# Designing an antibody against a DM2 domain-containing protein

The target is a DM2 domain-containing protein from Pseudomonadota: MATKTTEKKAAAPKSAPKKETATKAASGTKPNALQQPLKPSPELAAIVGDNPLPRGEVVSKVWEHIKKHNLQNPENKREILADDKLKKIFGKDKCSMFEMNKHLAAHLKS

The starting antibody Fv, numbered sequentially along each chain, is: VH: EVQLVESGGGLVQPGGSLRLSCAASGFTFSKSYMNWVRQAPGKGLEWVGQINNKSNNYTTHYAESVKGRFTISRDDSKNSLYLQMNSLKTEDTAVYYCARESPEDWEKYYWGQGTTVTVSS VL: DIVMTQTPLSLSVTPGQPASISCKSSQSIYYLYGPAVLNWVLQKPGQSPQRLIYEVSKRVSGVPDRFSGSGSGTDFTLKISRVEAEDVGVYYCMQTGETTTFGQGTKLEIK

Co-folded model of the target and the binder:
């Protein structure tokens, strides 16, 4: 079976222009800061576990929790309605999914 | 049936002004987030801006390319969205679409058929 | 602003063969906002745009299952398992975070 696909590449592009964390510009030996495992606070660990995790894995696990427990506002799905565990992280009963990531970052330490 | 019908496009000189309208039906307009998206001839899609619903205080957001020149407004009693375009430039030449975004159901995001704006000397 | 970069910019495919389109964001939209903000849009010739995929991988009702989306972090992919003549058009990735941005588009043609 002959398979044939012809692609036209973007003109000599760099990879998607992305705002790297400061560590990439320095060409250091350390991984990107967003990929380094970070230790969750006790409050966050109740959702994602005690083991250090990269920020992306933390966000994924928190979204698994949100979807499992139906914590999105049905009239505005960008709004997260905190259960008892998330309230300890948000410090309030609800916040936007964009604000949530600020709270998650505050509950992670290197 | 969701319908979004843009109007008000036309030919205008650089530095001029134009006001676009979008008439909506087939959904609860007052609960929707509304967007303007444009497409220059032979080019890709470019978001222009968004206006939120009443529950979110009708907050607006704009692409950097139009900030200070374009103003989005809405009239929920008329199911209508507006785009006021001032200080028009030739690079504003495009088909302008209105688009409906549902805060209740992220699957629902719909475009109208567009209206053409030509900015030419 | 978050910049979305698509590759390739054009794609010519024999009917029945697979196609793959990449979208890379300048910042990690997945890590900043979760999967909810990444979409794929198709504009068929002479038509208004229509959304195919939302939340990275969810198909809009009526979209054939030969379309699939995946990805995380900065890297997202739209795949068409078997391209059909009706699939011709320009494909855009679209992030709908606090602002909305589109990729440059990928024109898909049948050869």
């Amino acid at each position: 079976m002959a398979t044939k696909t012809t692609e036209k590449k973007a003109a000599a592009p760099k990879s998607a222009p992305k705002k790297e964390t400061a560590t990439k510009a320095a060409s250091g030996t350390k991984p990107n800061a967003l990929q380094q495992p970070l230790k969750p606070s006790p409050e966050l660990a109740a959702i994602v576990g005690d083991n250090p995790l990269p920020r992306g894995e933390v966000v994924s696990k928190v979204w698994e929790h949100i979807k499992k427990h139906n914590l999105q506002n049905p009239e505005n799905k960008r709004e997260i309605l905190a259960d008892d565990k998330l309230k300890k992280i948000f410090g309030k009963d609800k916040c936007s999914m964009f604000e949530m990531n600020k709270h998650l970052a505050a509950h992670l330490k290197s | 049936e969701v319908q979004l019908v843009e109007s008000g496009g036309g030919l205008v000189q650089p530095g001029g002004s134009l006001r676009l309208s979008c008439a909506a039906s087939g959904f609860t307009f007052s609960k929707s987030y509304m967007n303007w998206v444009r497409q220059a001839p032979g080019k890709g899609l470019e978001w222009v801006g968004q206006i939120n619903n009443k529950s979110n205080n009708y907050t607006t957001h704009y692409a950097e390319s139009v900030k200070g020149r374009f103003t989005i407004s809405r009239d929920d009693s008329k199911n209508s969205l507006y785009l006021q375009m001032n200080s028009l430039k030739t690079e504003d030449t495009a088909v302008y679409y209105c688009a409906r975004e549902s805060p209740e159901d992220w699957e629902k995001y719909y475009w109208g058929q567009g209206t053409t704006v030509t900015v030419s000397s | 602003d978050i910049v979305m970069t698509q590759t390739p910019l054009s794609l010519s495919v024999t009917p029945g063969q697979p196609a793959s389109i990449s979208c890379k964001s300048s910042q990690s939209i997945y890590y900043l906002y979760g999967p909810a903000v990444l979409n794929w849009v198709l504009q068929k010739p002479g038509q208004s745009p229509q959304r195919l995929i939302y939340e990275v991988s969810k198909r809009v009702s009526g979209v054939p299952d030969r379309f699939s989306g995946s990805g995380s972090g900065t890297d997202f992919t739209l795949k068409i398992s078997r391209v059909e003549a009706e699939d011709v058009g320009v494909y855009y990735c679209m992030q709908t975070g606090e602002t909305t941005t589109f990729g440059q588009g990928t024109k898909l043609e049948i050869k």

All structures and outcomes here are computed predictions about the binding interface, not measurements.

## Candidate 1

The changes are light-chain Tyr31 to Arg, Leu32 to Tyr and Gly97 to Arg. Tyr31 rests on target Gly56, both Tyr31 and Leu32 make backbone hydrogen bonds to target Asn101, and Gly97 grazes target Arg78 and Phe98. Does this candidate hold the target more tightly?

Prediction: Seemingly not; its grip loosens greatly, and the starting design remains the incumbent. No reliable pose emerges, so contacts cannot explain the loss.

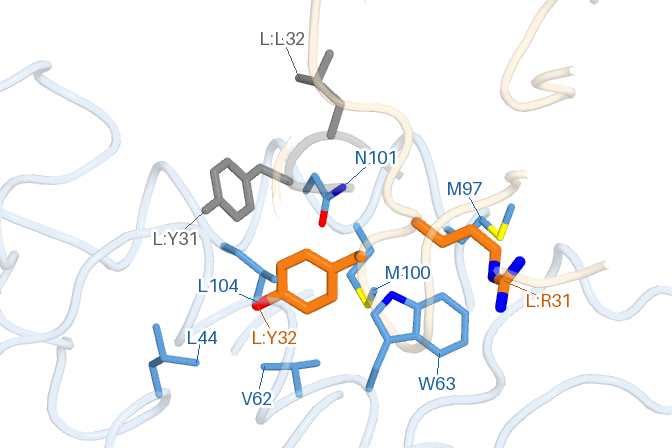
Light-chain Leu32 to Tyr and Tyr31 to Arg, overlaid on the earlier pose, with old side chains gray, new ones orange and target residues, including Trp63 and Asn101, blue. In every panel, a dashed line is a polar contact in that particular model; some don't hold up in repeat predictions, and the text doesn't count them.

## Candidate 2

Light-chain Leu32 and Thr96 make backbone hydrogen bonds to target Asn101 and Arg78 respectively, while light-chain Pro35 lies against target Trp63. How do Leu32 to Asp, Pro35 to Tyr and Thr96 to Tyr together affect binding?

Prediction: Very unfavourably. The antibody cannot be placed with confidence, leaving the cause unresolved.

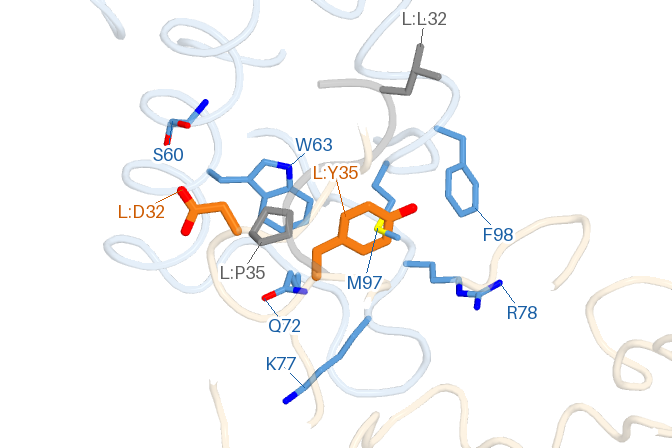
Light-chain Leu32 to Asp and Pro35 to Tyr, overlaid on the earlier pose, with target Trp63 and Phe98.

## Candidate 3

Heavy-chain Trp106 to Leu joins light-chain Tyr30 to Trp and Ala36 to Asp. Trp106 lies against target Lys77, Arg78 and Met97, Tyr30 hydrogen-bonds to target Ser60, and Ala36 touches target Met97. Is this better, worse or a tie?

Prediction: A tie, so the incumbent stays. Leu106 retains only Lys77, and Trp30 touches Ser60 without the hydrogen bond. Asp36 gains a salt bridge to target Lys67 and a hydrogen bond to target Gln72, which may offset those losses.

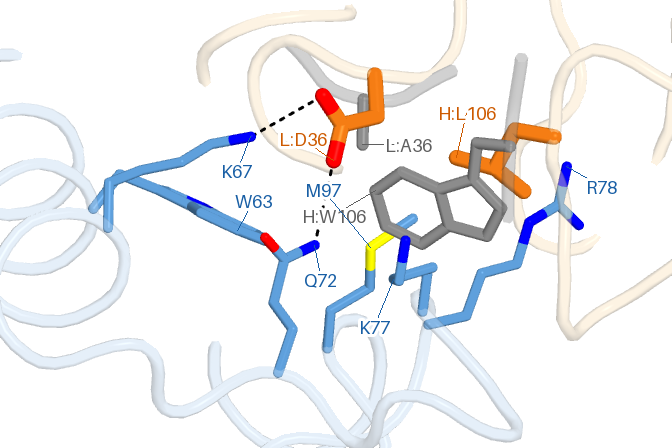
Heavy-chain Trp106 to Leu and light-chain Ala36 to Asp, with target Lys67, Gln72 and Lys77.

## Candidate 4

Heavy-chain Glu101 to Trp and Trp106 to Thr accompany light-chain Tyr33 to Trp. Glu101 forms a salt bridge with target Arg78, Trp106 contacts target Lys77, Arg78 and Met97, and Tyr33 meets target Phe98. Where does this candidate stand?

Prediction: Far behind the incumbent, with no dependable pose. Removing both a charge partner and a broad packing surface may be responsible.

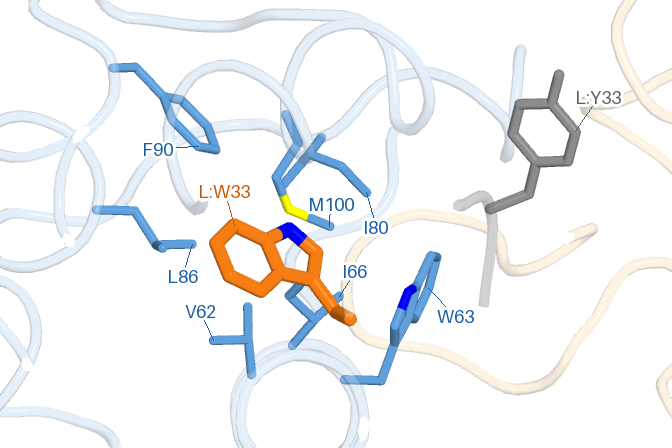
Light-chain Tyr33 to Trp, overlaid on the earlier pose, with target Trp63, Ile66 and Met100.

## Candidate 5

Heavy-chain Glu104, in the CDR-H3 loop, sits against target Glu75. Does Glu104 to Ala improve complementarity?

Prediction: Yes, modelled binding improves, and this becomes the incumbent. Ala104 still touches Glu75, the pose shifts, and light-chain Gly97 gains a backbone hydrogen bond to target Arg78. Alanine probably helps by removing a negative charge beside an acidic residue.

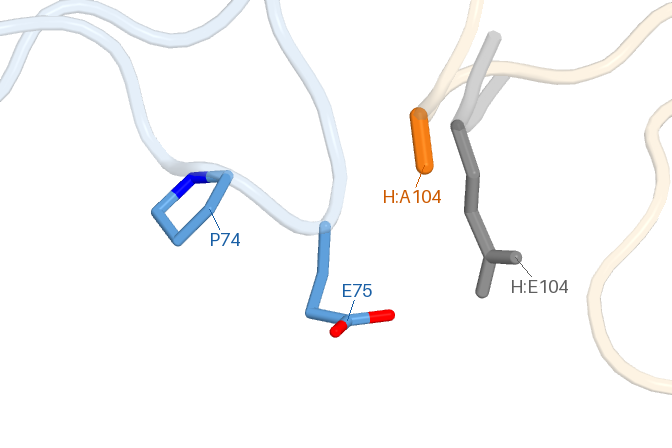
Heavy-chain Glu104 to Ala, with target Pro74 and Glu75.

## Candidate 6

Heavy-chain Trp106, also in CDR-H3, spans target Lys77, Arg78 and Met97. Were the antibody to carry Trp106 to Ser, how would it fare?

Prediction: Likely worse than the incumbent. Ser106 makes no lasting contact, and in the shifted pose light-chain Tyr30 loses its hydrogen bond to target Ser60. Serine seems too small to replace a ring system that can lie along lysine, arginine and methionine side chains.

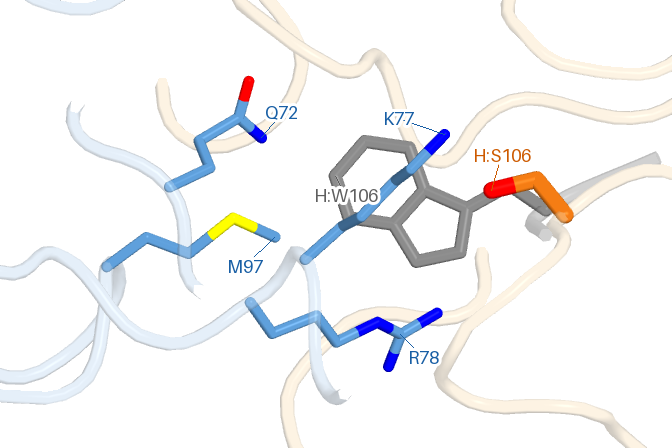
Heavy-chain Trp106 to Ser, with target Lys77, Arg78 and Met97.

## Candidate 7

Heavy-chain Asn56 to Asp and Trp106 to Gln come with light-chain Gly97 to Ile. Asn56 hydrogen-bonds to target Asn76, Trp106 covers target Lys77, Arg78 and Met97, and Gly97 has its backbone bond to Arg78. Is the target held more tightly?

Prediction: Seemingly not; the grip is far weaker and the pose uncertain. Losing tryptophan plausibly contributes, and isoleucine may not fit where glycine does.

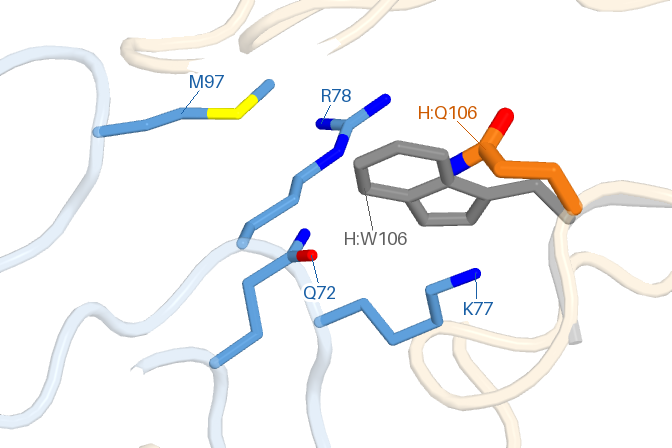
Heavy-chain Trp106 to Gln, overlaid on the earlier pose, with target Lys77, Arg78 and Met97.

## Candidate 8

The changes are heavy-chain Lys108 to Ile with light-chain Tyr30 to Leu and Thr96 to Val. Lys108 has no stable target contact. Tyr30 touches target Val59 and hydrogen-bonds to target Ser60, while Thr96 hydrogen-bonds to target Arg78. Which tag fits: better, worse or tie?

Prediction: Tie, and the changes are not kept. The pose shifts, Ile108 remains unengaged, Leu30 only brushes Val59, and Val96 skims target Arg78 and Phe98. The contacts do not explain why the lost bonds cost so little.

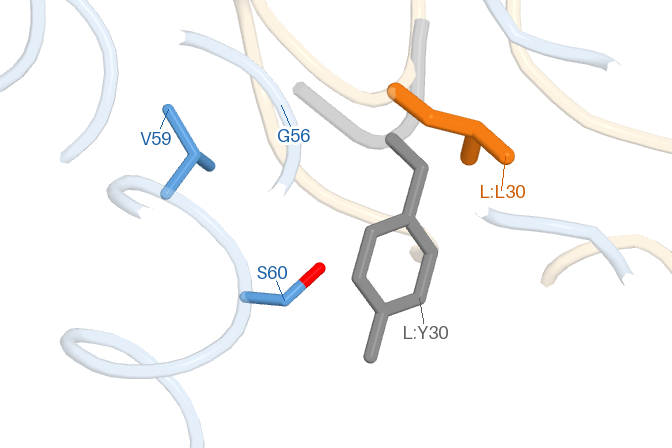
Light-chain Tyr30 to Leu, with target Gly56, Val59 and Ser60.

## Candidate 9

Heavy-chain Ala104 to His joins light-chain Gly34 to Ile and Glu55 to Asp. Ala104 rests on target Glu75, Gly34 grazes target Val59, Trp63 and Asn101, and Glu55 just reaches target Lys77. Where does this stand relative to the incumbent?

Prediction: Behind it. His104 keeps Glu75, Ile34 presses against target Met97, Phe98 and Asn101, and the shorter Asp55 has no regular partner. The pose is different, suggesting that added bulk forces a less suitable arrangement.

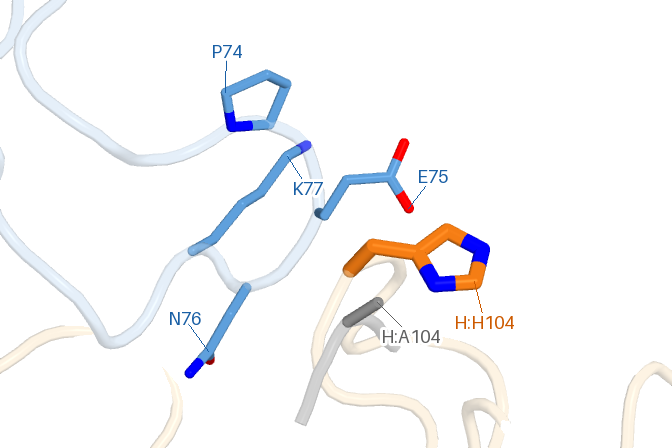
Heavy-chain Ala104 to His, with target Pro74, Glu75 and Asn76.

## Candidate 10

Heavy-chain Tyr33 to Trp and Asn52 to Arg accompany light-chain Tyr31 to Gln. Tyr33 hydrogen-bonds to target Asn76, and Asn52 has no consistent contact. Tyr31 lies against target Leu34 and Arg55, hydrogen-bonding to Arg55 and, via backbone, to target Asn101. Does complementarity improve?

Prediction: Yes, computed binding improves, and all these changes carry forward. In a shifted pose, Trp33 covers target Asn76 and Arg78, while Gln31 keeps only Leu34. The larger ring may outweigh like-charge pairings of heavy-chain Arg52 with target Arg78 and light-chain Lys58 with target Lys67, but its effect is not isolated.

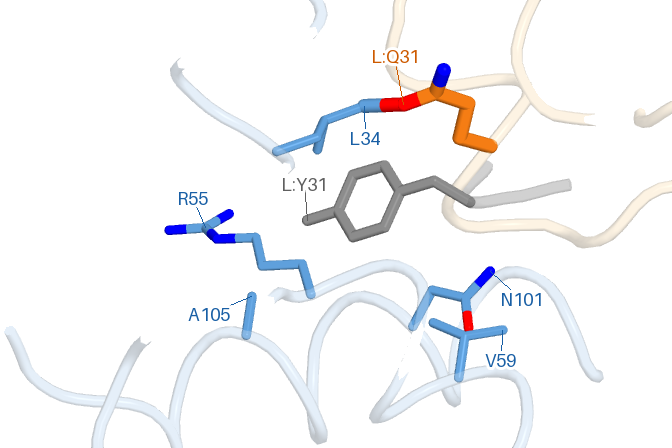
Light-chain Tyr31 to Gln, with target Leu34, Arg55 and Asn101.

## Candidate 11

Heavy-chain Trp106 contacts target Lys77, Arg78 and Met97, heavy-chain Lys108 is unengaged, and light-chain Thr96 makes a backbone hydrogen bond to Arg78. How would the antibody fare with Trp106 to Leu, Lys108 to Ile and Thr96 to Val?

Prediction: Likely worse than the incumbent. The pose moves, Leu106 reaches only Lys77, Ile108 finds no partner, and Val96 touches Arg78 without bonding. Reduced contact around Arg78 is a plausible cause.

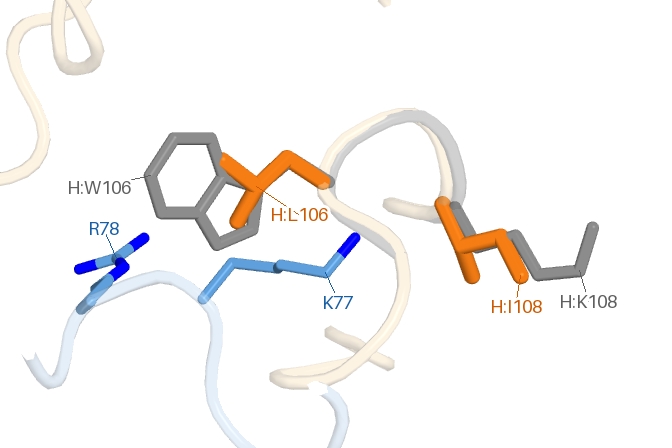
Heavy-chain Trp106 to Leu and Lys108 to Ile, with target Lys77 and Arg78 and the old antibody overlaid on the new pose.

## Candidate 12

Heavy-chain Pro103 to Tyr comes with light-chain Leu32 to Met and Val37 to Phe. Pro103 touches target Asn76 and bonds backbone to backbone with target Lys77. Leu32 has a backbone bond to target Asn101, and Val37 meets target Phe98. Does the grip tighten?

Prediction: Seemingly not; it loosens sharply. Tyr103 keeps proline's contacts and adds target Arg78, Met32 disengages, and Phe37 meets target Arg78 and Met97 instead of Phe98. The shifted pose relieves the like-charge pairings and gives heavy-chain Lys31 a salt bridge to target Glu75. The light-chain losses may outweigh these gains, though the contacts do not readily explain so large a drop.

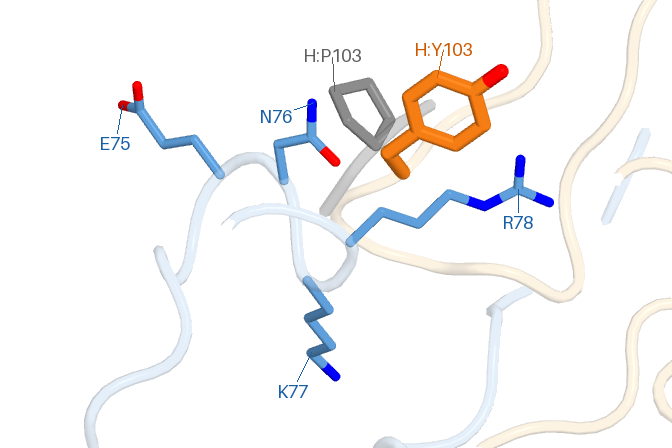
Heavy-chain Pro103 to Tyr, with target Asn76, Lys77 and Arg78 and the old antibody overlaid on the new pose.

## Candidate 13

Heavy-chain Trp106 to Leu joins light-chain Tyr30 to Leu and Thr96 to Val. Trp106 spans target Lys77, Arg78 and Met97, Thr96 has its backbone bond to Arg78, and Tyr30 now lacks a stable contact. What is the effect on binding?

Prediction: Unfavourable; binding is expected to suffer. As the pose shifts, Leu106 holds only Lys77, Leu30 stays unengaged and Val96 scarcely reaches Arg78. Unlike in candidate 3, no new salt bridge offsets the lost packing, which may explain the difference.

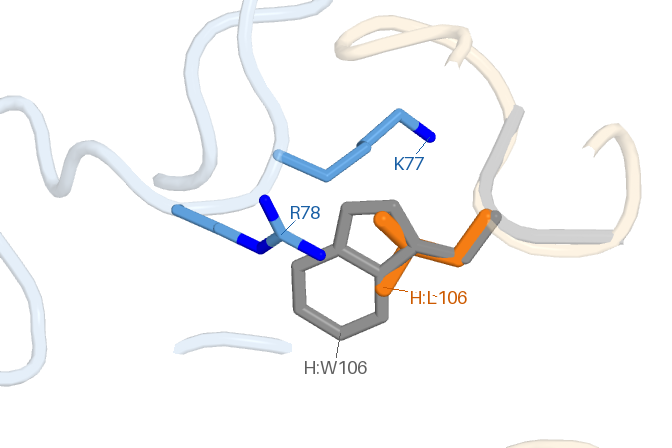
Heavy-chain Trp106 to Leu, with target Lys77 and Arg78 and the old antibody overlaid on the new pose.

## Candidate 14

Heavy-chain Trp33 to Phe and Trp106 to Leu accompany light-chain Glu98 to Arg. Trp33 covers target Asn76 and Arg78, Trp106 covers target Lys77, Arg78 and Met97, and Glu98 touches target Phe98. Better, worse or tie?

Prediction: Much worse. Phe33 only brushes Asn76, Leu106 keeps only Lys77, and Arg98 still meets Phe98. Light-chain Gln31 and Thr96 gain hydrogen bonds to target Asn101 and Arg78 respectively in the shifted pose, apparently too little to replace the tryptophans' packing.

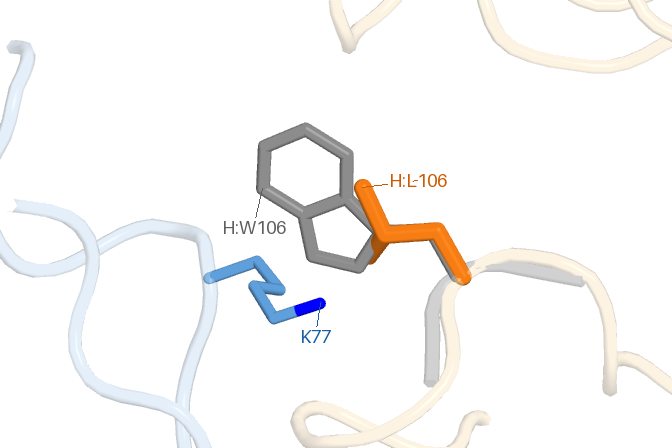
Heavy-chain Trp106 to Leu, with target Lys77 and the old antibody overlaid on the new pose.

## Candidate 15

The changes are light-chain Val37 to Trp, Glu55 to Trp and Gly97 to Trp. Val37 rests on target Phe98, Glu55 grazes target Lys67, and Gly97 makes a backbone bond to target Arg78. Where does this candidate stand?

Prediction: Far behind the incumbent. No trustworthy pose is found, perhaps because these sites lack room for such large rings.

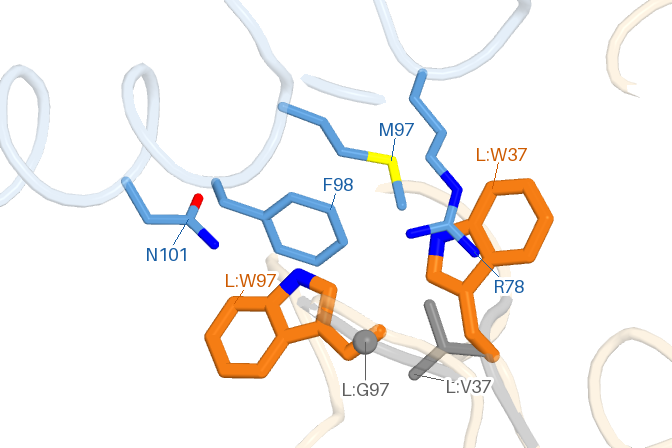
Light-chain Gly97 to Trp and Val37 to Trp, overlaid on the earlier pose, with target Arg78, Met97 and Phe98.

## Candidate 16

Heavy-chain Ala104 to Thr joins light-chain Leu32 to Thr and Val37 to Pro. Ala104 touches target Glu75, Leu32 has its backbone bond to target Asn101, and Val37 meets target Phe98. Do the surfaces fit better?

Prediction: No, modelled binding worsens greatly, and no pose is reliable. Proline restricts the backbone and might distort CDR-L1, but the other changes could also be responsible.

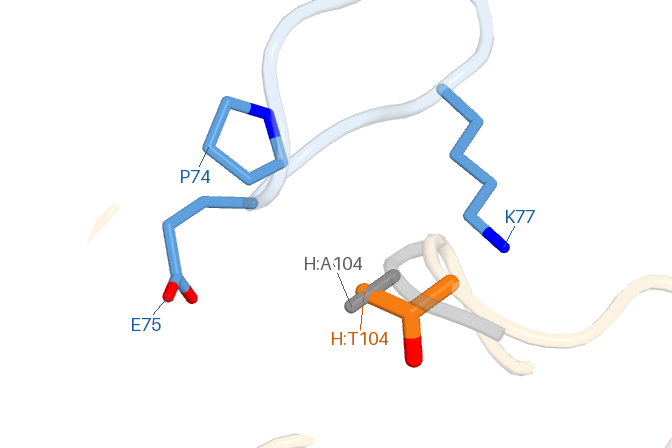
Heavy-chain Ala104 to Thr, overlaid on the earlier pose, with target Pro74, Glu75 and Lys77.

## Candidate 17

Heavy-chain Asp105, in CDR-H3, and light-chain Gln27 and Ala36, in CDR-L1, make no persistent target contact in the incumbent. How would it fare with Asp105 to Asn, Gln27 to Glu and Ala36 to Asn?

Prediction: Likely better, and the changes are kept. Asn36 lies against target Trp63 and hydrogen-bonds to target Lys67, while Asn105 and Glu27 remain unengaged. Light-chain Tyr33 gains target Met97, and light-chain Gln31 leaves target Leu34. The amide at position 36 offers a plausible explanation, although indirect effects of the other changes cannot be excluded.

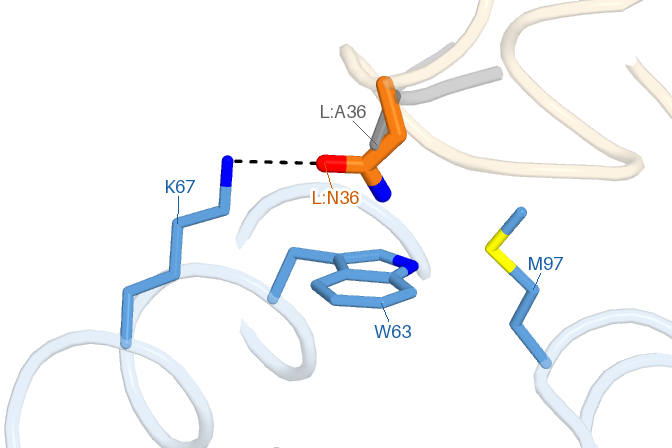
Light-chain Ala36 to Asn, with target Trp63, Lys67 and Met97.

## What this target wants from a binder

Candidate 17, which also carries the changes from candidates 5 and 10, is the best overall. It has a confidently modelled interface and is predicted to bind far better than the starting design.

Its sequence is: VH: EVQLVESGGGLVQPGGSLRLSCAASGFTFSKSWMNWVRQAPGKGLEWVGQIRNKSNNYTTHYAESVKGRFTISRDDSKNSLYLQMNSLKTEDTAVYYCARESPANWEKYYWGQGTTVTVSS VL: DIVMTQTPLSLSVTPGQPASISCKSSESIYQLYGPNVLNWVLQKPGQSPQRLIYEVSKRVSGVPDRFSGSGSGTDFTLKISRVEAEDVGVYYCMQTGETTTFGQGTKLEIK

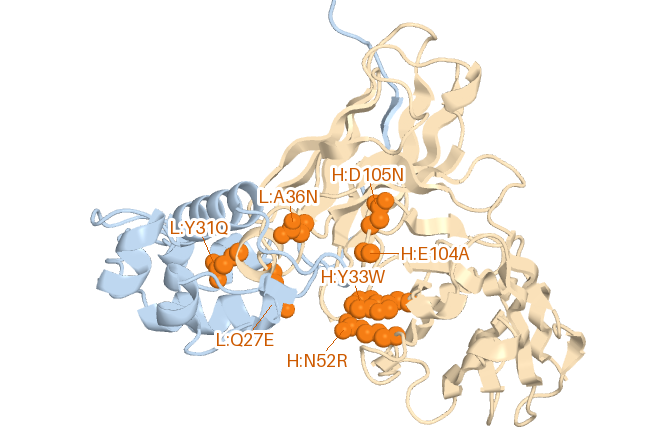
The final complex, with the target pale blue, the antibody pale orange and side chains that differ from the start as orange spheres.

The predictions favour broad aromatic packing around target Asn76, Lys77, Arg78 and Met97, supplied by heavy-chain Trp33 and Trp106, with the more direct evidence for Trp106. Target Arg78 also takes a salt bridge from heavy-chain Glu101 and backbone hydrogen bonds from light-chain Thr96 and Gly97. Heavy-chain Pro103 pairs with the backbone of target Lys77, and small, neutral alanine is preferred over glutamate at heavy-chain position 104, beside target Glu75.

On the light chain, the favoured design sets Tyr33 against target Met97 and Phe98, and Pro35 against target Trp63. Target Lys67 appears to welcome a hydrogen-bond acceptor at light-chain position 36 and an acid at light-chain position 55.

The predictions argue against shrinking the heavy-chain tryptophans, adding bulk at light-chain Gly97, or disturbing light-chain Leu32 and Val37. Every candidate altering those light-chain positions is predicted to bind far worse, though none of them is changed alone.